The target is the DNA-directed RNA polymerase sigma-70 factor from Bacteroidota.

Target sequence: MEQTGQTILSIVKFEELFRKHYKLLCLIGKQLVGDLDVAKDLVQEFYIDFWRRREELQLTGSFQSYATRAVKNLCISYLRERDATEAKKDQLKVAGSYDPLLEAELQSDRENLDEKLKASIEKLPAACRDILMLHKFEGLTYAQIAERNQISVNTVKTQIKRAYAFLRDELRNQPLLFIYFIVLYSKGIPIA

Starting minibinder sequence: MSLAFMIYLLREALAVLENHGAPEIAGELSEDFRRILIQYRAYRSSGGSSESRDELYAMAERLAESVADALMAAVEDDDDD

Modelled complex:
Amino acid sequence: MEQTGQTILSIVKFEELFRKHYKLLCLIGKQLVGDLDVAKDLVQEFYIDFWRRREELQLTGSFQSYATRAVKNLCISYLRERDATEAKKDQLKVAGSYDPLLEAELQSDRENLDEKLKASIEKLPAACRDILMLHKFEGLTYAQIAERNQISVNTVKTQIKRAYAFLRDELRNQPLLFIYFIVLYSKGIPIA
Amino acid sequence: MSLAFMIYLLREALAVLENHGAPEIAGELSEDFRRILIQYRAYRSSGGSSESRDELYAMAERLAESVADALMAAVEDDDDD
């Protein structure tokens, strides 16, 4: 009786994959479910299922990519069942309800929006763009910008408001990109 | 842009509004957001139709318009009077 060609599924290889990836997968699970003990249980469930199905599986990509997707799916399923149980208690709550699929999809969209936002910032008039960049990216206060640029603090405030008004108008048909600009910088609304 | 990312952005933007002196409008817009979130979760659990997805995008875009306007108004009112 000849051995099958399933090289990635030996007990030795399985133990190597477990040791190598366990901590990362638990961290991913904790970020999604918010509870390390639950995350560990779901990662263990993944490895049990992976071992059980080892003779059927053909990985077209890396183990890490496969395992990350599988653990994310287990986390999503867990949260849906938990959230269904708690939906009546929390139906009056708004913003902040956890949805693990929202978290899992954010990476790609963020990268695309960063490119679009950079392009829009480059269209700003130079004076207000420079002041906006000093404030938001270099962290200078209005007073520090005023001193550096030899202008009044009120002029700095005016230039920041012009930058926001320009971006709001430029992104008139893309309100989510304008919102992304504000959210990206948690202090996006000028000094209160 | 995915529905997931739109919902994430709207949630974060409403928190910004609430913290920056517009709690009444943030409260009104949060009720609209809650309706979107409930429909999004139903859409996800039902397997999702293109019609339900298109409706969610339309609702999210309308809310985004209102949130962006409220954020801009908060910026304009943040003067040293």

All structures and binding outcomes described here are computed predictions rather than measurements.

The first step changes binder A to Q at position 4 and R to E at position 41. Against the starting design, this variant ties on predicted affinity. In helix 1, Q4 rests against target L102 as alanine does, while E41 in helix 2 only grazes target I76. The starting design remains the current lead.

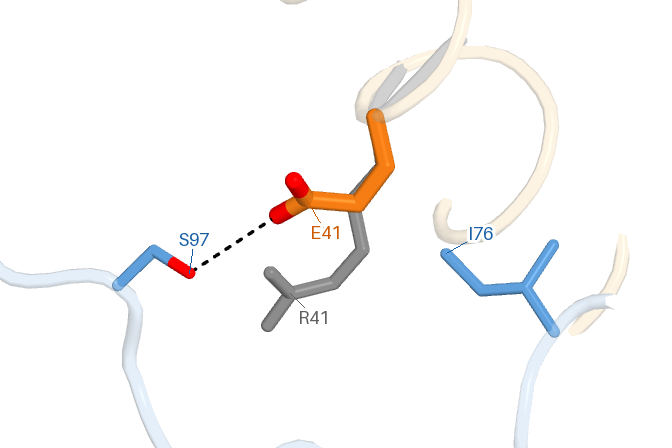
R to E at position 41 near target I76 and S97, with the old binder overlaid on the new pose (old side chain gray, new orange, target residues blue). Throughout, dashed lines are the polar contacts of just the one model drawn; the text counts only contacts that most of the models share.

The next step substitutes A to P at position 13 and H to L at position 20. With these, the binder is expected to bind less avidly. P13 sits more firmly against target I179 and V183 than alanine does, but proline lacks a backbone amide hydrogen and may distort helix 1. Neither residue at position 20 holds a contact.

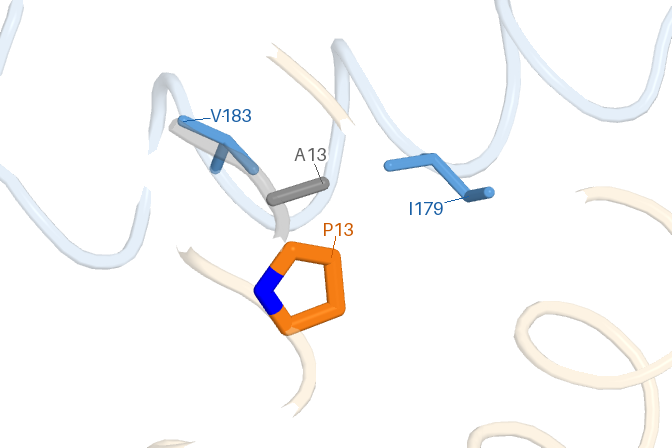
A to P at position 13, beside target I179 and V183.

For M to F at position 1 with M to W at position 72, the computed verdict is worsened binding. F1 adds target D109 to its neighbours L113 and L176, and W72 in helix 3 reaches target F178. However, the binder shifts and its E65 loses a salt bridge to target R168, suggesting that one or both rings are awkward to accommodate.

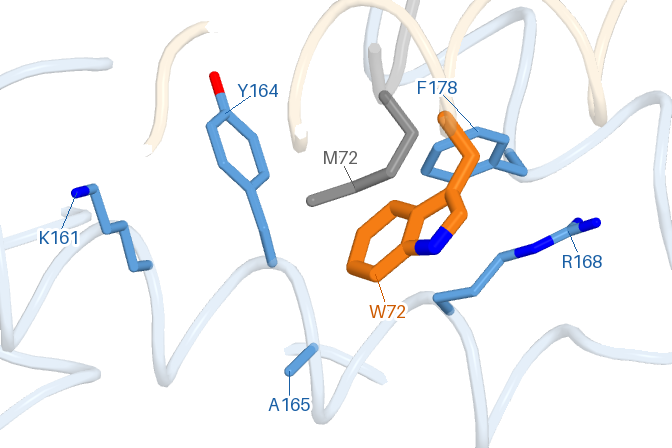
M to W at position 72, among target Y164, A165, R168 and F178.

The fourth step combines A to M at position 4, R to E at position 34, A to D at position 68 and M to G at position 72. It merits attention because it greatly impairs predicted binding. Glycine gives up methionine's packing against target Y164, A165 and R168, and may also loosen helix 3. Binder D68 pairs with target R168 while E65 lets go, and it places a charge against the nonpolar target F178. Either substitution could be responsible; contacts at positions 4 and 34 are unchanged.

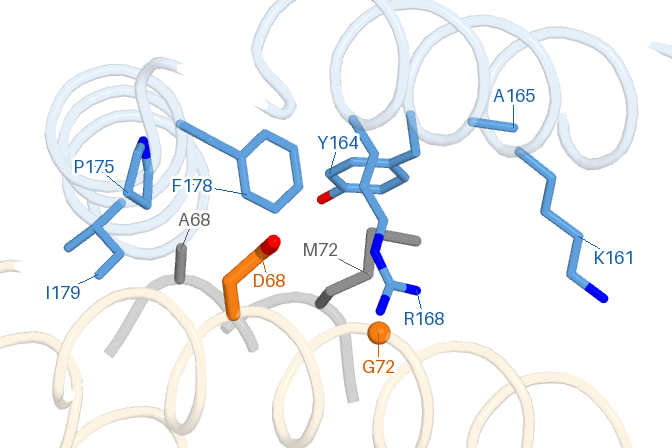
A to D at position 68 and M to G at position 72, with target Y164, A165, R168 and F178.

The fifth step makes M to F at position 72 and E to Q at position 76. This variant beats the current lead on modelled affinity, and both substitutions are carried forward. F72 keeps methionine's contacts with target Y164, A165 and R168 and adds F178, plausibly because a phenyl ring suits this partly aromatic patch. Q76 packs against and hydrogen-bonds to target K161, which glutamate hardly reaches. The two contributions cannot be separated.

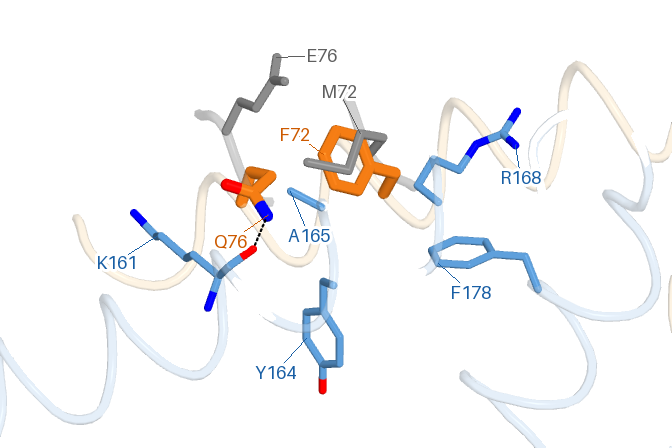
M to F at position 72 and E to Q at position 76, with target K161, Y164, R168 and F178.

With L to I at position 9, V to L at positions 16 and 67, and F to K at position 72, the binder is predicted to hold the target less tightly. I9 gains target I179, L16 gains target I182, V183 and S186, and L67 stays on I179. Yet K72 loses target Y164, and binder Q76 loses a backbone hydrogen bond to target K161. Trading the ring for a charge may outweigh the added packing.

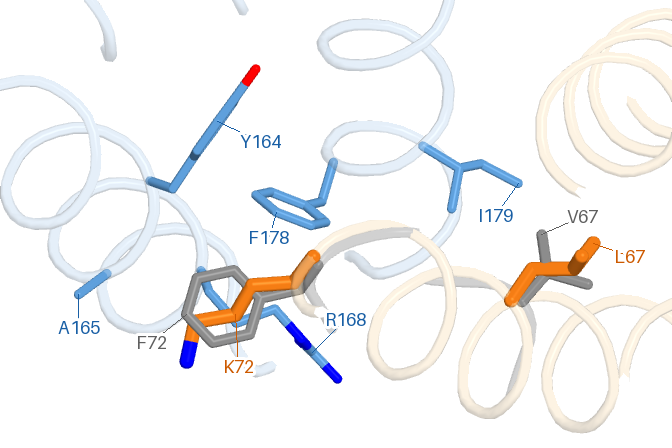
F to K at position 72 and V to L at position 67, overlaid near target Y164, F178 and I179.

The seventh step pairs M to Y at position 1 with V to I at position 67. Predicted binding worsens. Y1 retains target L113 and L176, and I67 retains target I179, so the substituted residues' contacts do not explain the loss. Elsewhere, binder L71 slips off target I179 and binder Q76 stops packing against target K161, although other contacts form.

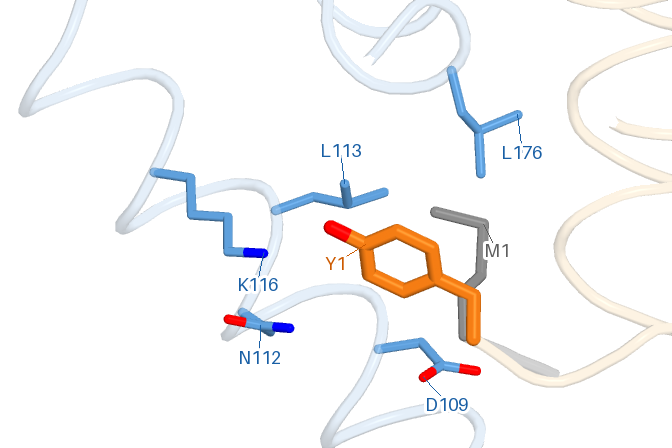
M to Y at position 1, overlaid near target D109, L113 and L176.

S to R at position 45 with E to L at position 61 is instructive because it leaves predicted binding about where it was. Position 45 has no lasting target partner in either form, and L61 merely brushes target P175 and L176, much as glutamate brushes P175. Neither substitution is adopted here.

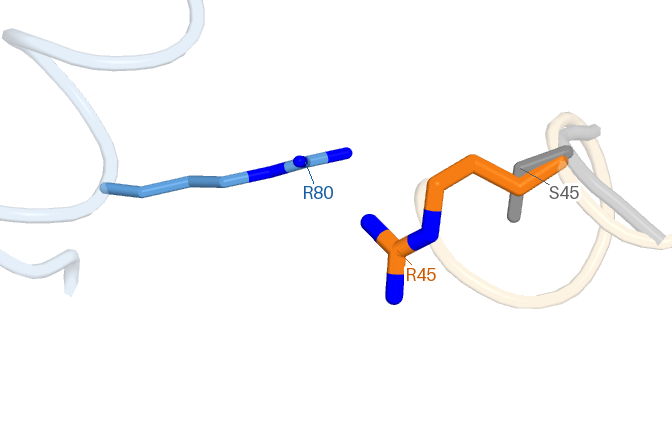
S to R at position 45, overlaid near target R80.

The ninth step makes L to V at position 9 and L to F at position 10. The variant draws level with the current lead on computed affinity and is set aside. V9 keeps target Y180 and adds I179, while F10 meets target L176 as leucine does. This nonpolar surface appears to accept hydrophobic side chains of several sizes.

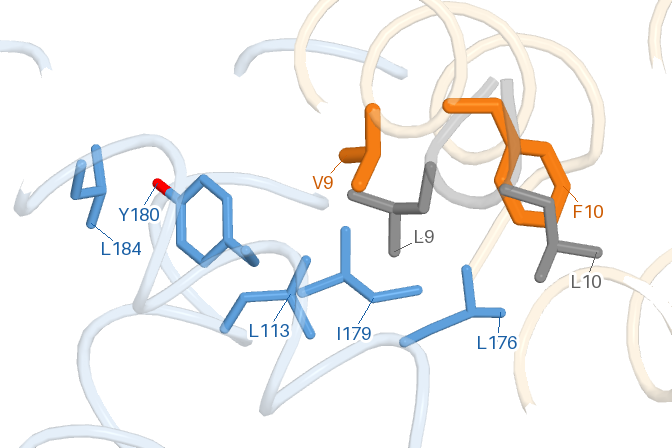
L to V at position 9 and L to F at position 10, facing target L176, I179 and Y180.

With D to S at position 69 and F to Y at position 72, the binder is expected to bind much as before. S69 replaces a salt bridge to target R168 with a hydrogen bond, and Y72 preserves phenylalanine's contacts with target Y164, A165, R168 and F178. The extra hydroxyl seems tolerated, but the current lead stands.

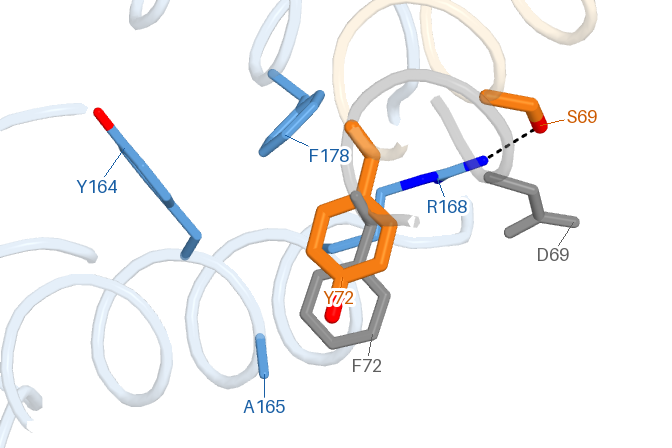
F to Y at position 72 and D to S at position 69, with target Y164, R168 and F178.

For M to I at position 1 and L to M at position 10, the modelled verdict is steady binding, and neither is kept. I1 still lies against target L113 and L176, while position 10 moves from target L176 to I179. Both exchanges preserve nonpolar packing, which probably accounts for the tie.

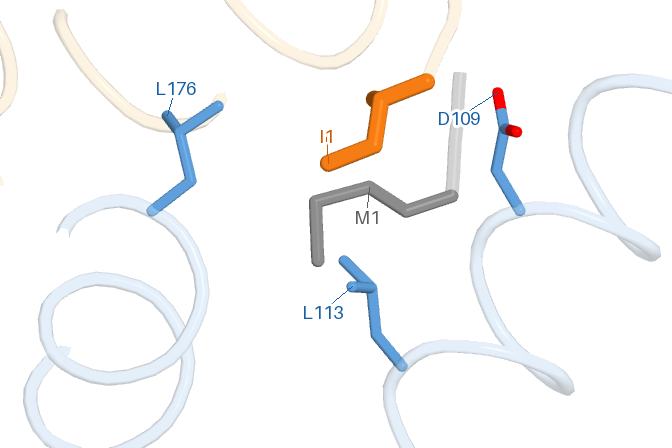
M to I at position 1, beside target D109, L113 and L176.

The twelfth step combines L to I at position 9, A to E at position 15, S to R at position 45 and Q to M at position 76. It merits attention because it improves predicted binding, and the variant becomes the current lead. I9 spans target I179 and Y180, and E15 forms a salt bridge to target K187 where alanine has no partner. M76 gives up a side-chain hydrogen bond but keeps its backbone bond and packing with target K161, and adds Y164. R45 makes no stable contact. Since I9 and R45 also appear in variants that bring no gain, E15 and M76 are the likelier contributors, though neither is isolated.

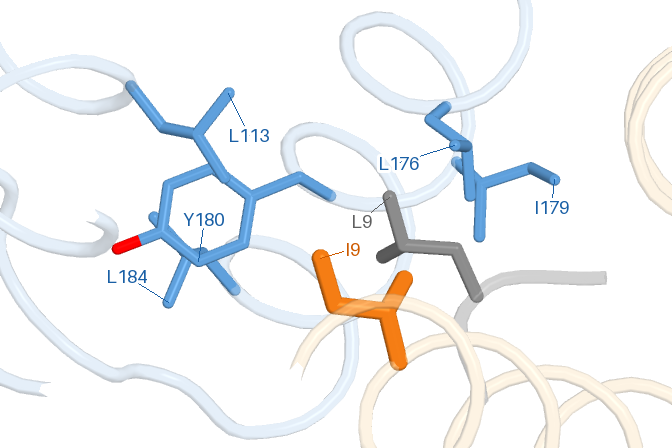
L to I at position 9, among target L176, I179 and Y180.

Next come R to L at position 41 and E to L at position 61. Against the current lead, the variant ties on predicted affinity and is not retained. Previously unengaged, position 41 now lies against target S77, Y78 and E81, and binder R34 pairs with target D41, while L61 only skims target L176. A wider footprint along helix 2 thus brings no evident benefit.

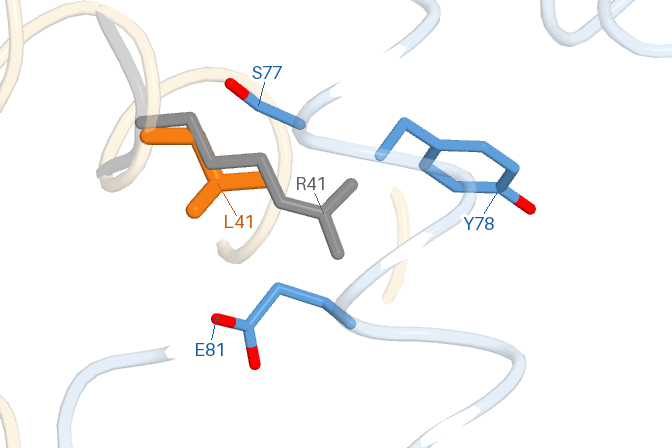
R to L at position 41, overlaid near target S77, Y78 and E81.

With S to N at position 2, R to M at position 11, R to N at position 44 and F to I at position 72, the binder is expected to bind less avidly. N2 trades serine's hydrogen bonds to target D109 for contact with L106. I72 loses target A165 and, being branched near the backbone, may fit less well than a ring. Both are plausible causes, whereas positions 11 and 44 stay outside the interface.

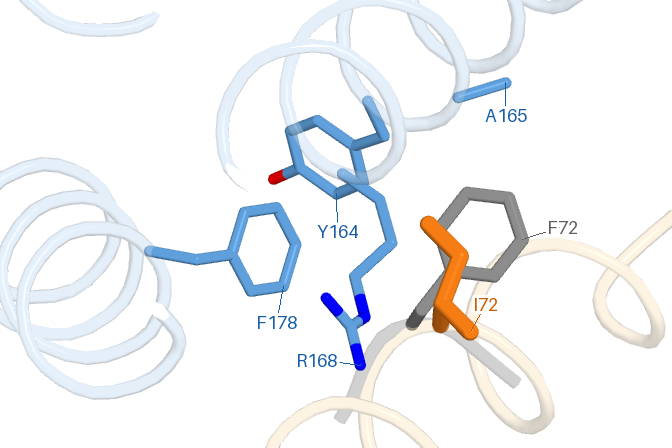
F to I at position 72, overlaid near target Y164, A165, R168 and F178.

For L to Y at position 10 with D to I at position 79, computed binding holds steady, so the current lead stays. Y10 remains on target L176. I79 exchanges a salt bridge to target K161 for packing against K157, I160, K161 and Y164. Binder D80 takes over that bridge while M76 loses its backbone hydrogen bond, so gains and losses may cancel.

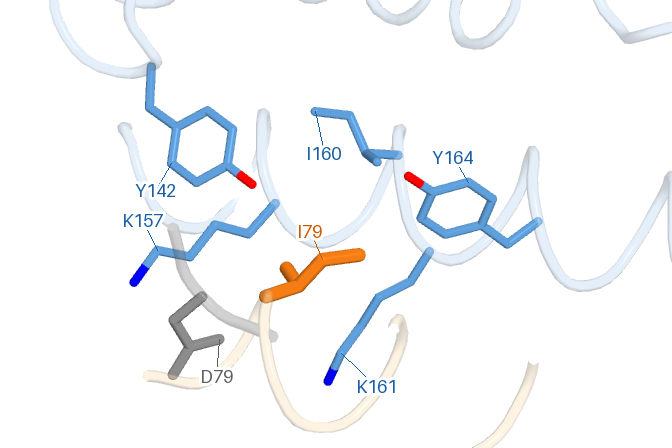
D to I at position 79, with target K157, I160, K161 and Y164.

The sixteenth step makes F to S at position 5, A to G at position 13, E to R at position 31 and D to N at position 81. It is notable for scarcely moving predicted binding, and is not kept. S5 loses target R110 and L113 but hydrogen-bonds to D109, and N81 largely releases target T141 and Y142. Positions 13 and 31 engage little or not at all in either form. New contacts from binder A4, I7 and Y8 around target L102 and E105 may compensate.

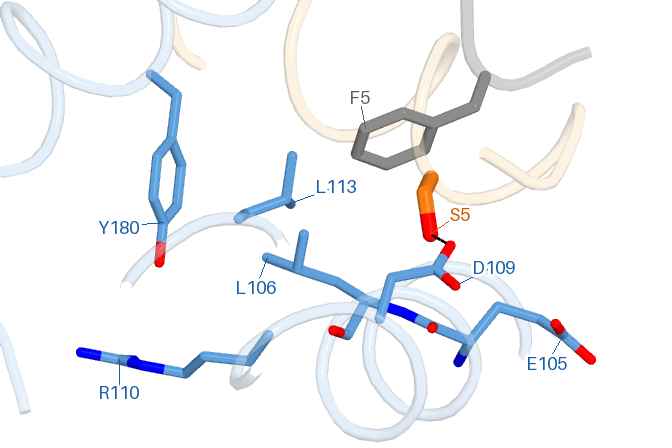
F to S at position 5, near target L106, D109, R110 and L113.

The best design overall comes from the twelfth step and is predicted to bind far better than the start. It carries L to I at position 9, A to E at position 15, S to R at position 45, M to F at position 72 and E to M at position 76.

Final sequence: MSLAFMIYILREALEVLENHGAPEIAGELSEDFRRILIQYRAYRRSGGSSESRDELYAMAERLAESVADALFAAVMDDDDD

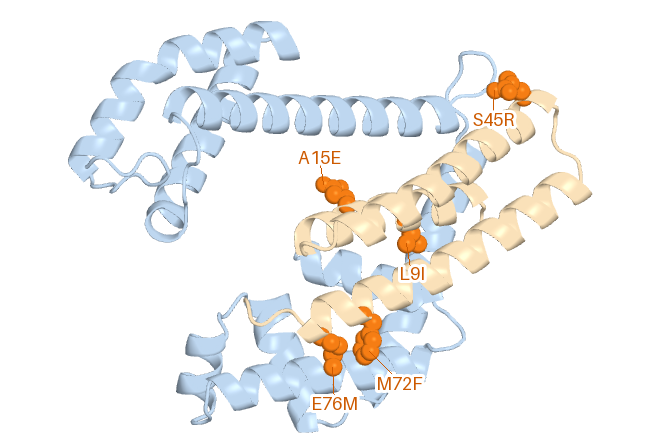
The final complex, with the target pale blue, the binder pale orange and side chains that differ from the start as orange spheres.

The predictions favor a binder that presents nonpolar faces of helices 1 and 3, including positions 9, 10, 64, 67, 68 and 71, to the target helix spanning P175 to V183. At binder position 72 they favor phenylalanine or tyrosine against target Y164 and F178, with methionine at position 76 reaching target K161 and Y164. Polar contacts border this core: binder S2 meets target D109, and acidic residues at positions 15, 65, 69 and 79 meet target K187, R168 and K161, although the charges at 69 and 79 appear replaceable. Binder positions 5 and 10 tolerate change, and added helix 2 contacts offer little. The predictions disfavor variants with proline at 13, aromatic rings at 1, asparagine at 2, aspartate at 68, or glycine, lysine, isoleucine or tryptophan at 72, though each of these is tested only alongside other substitutions.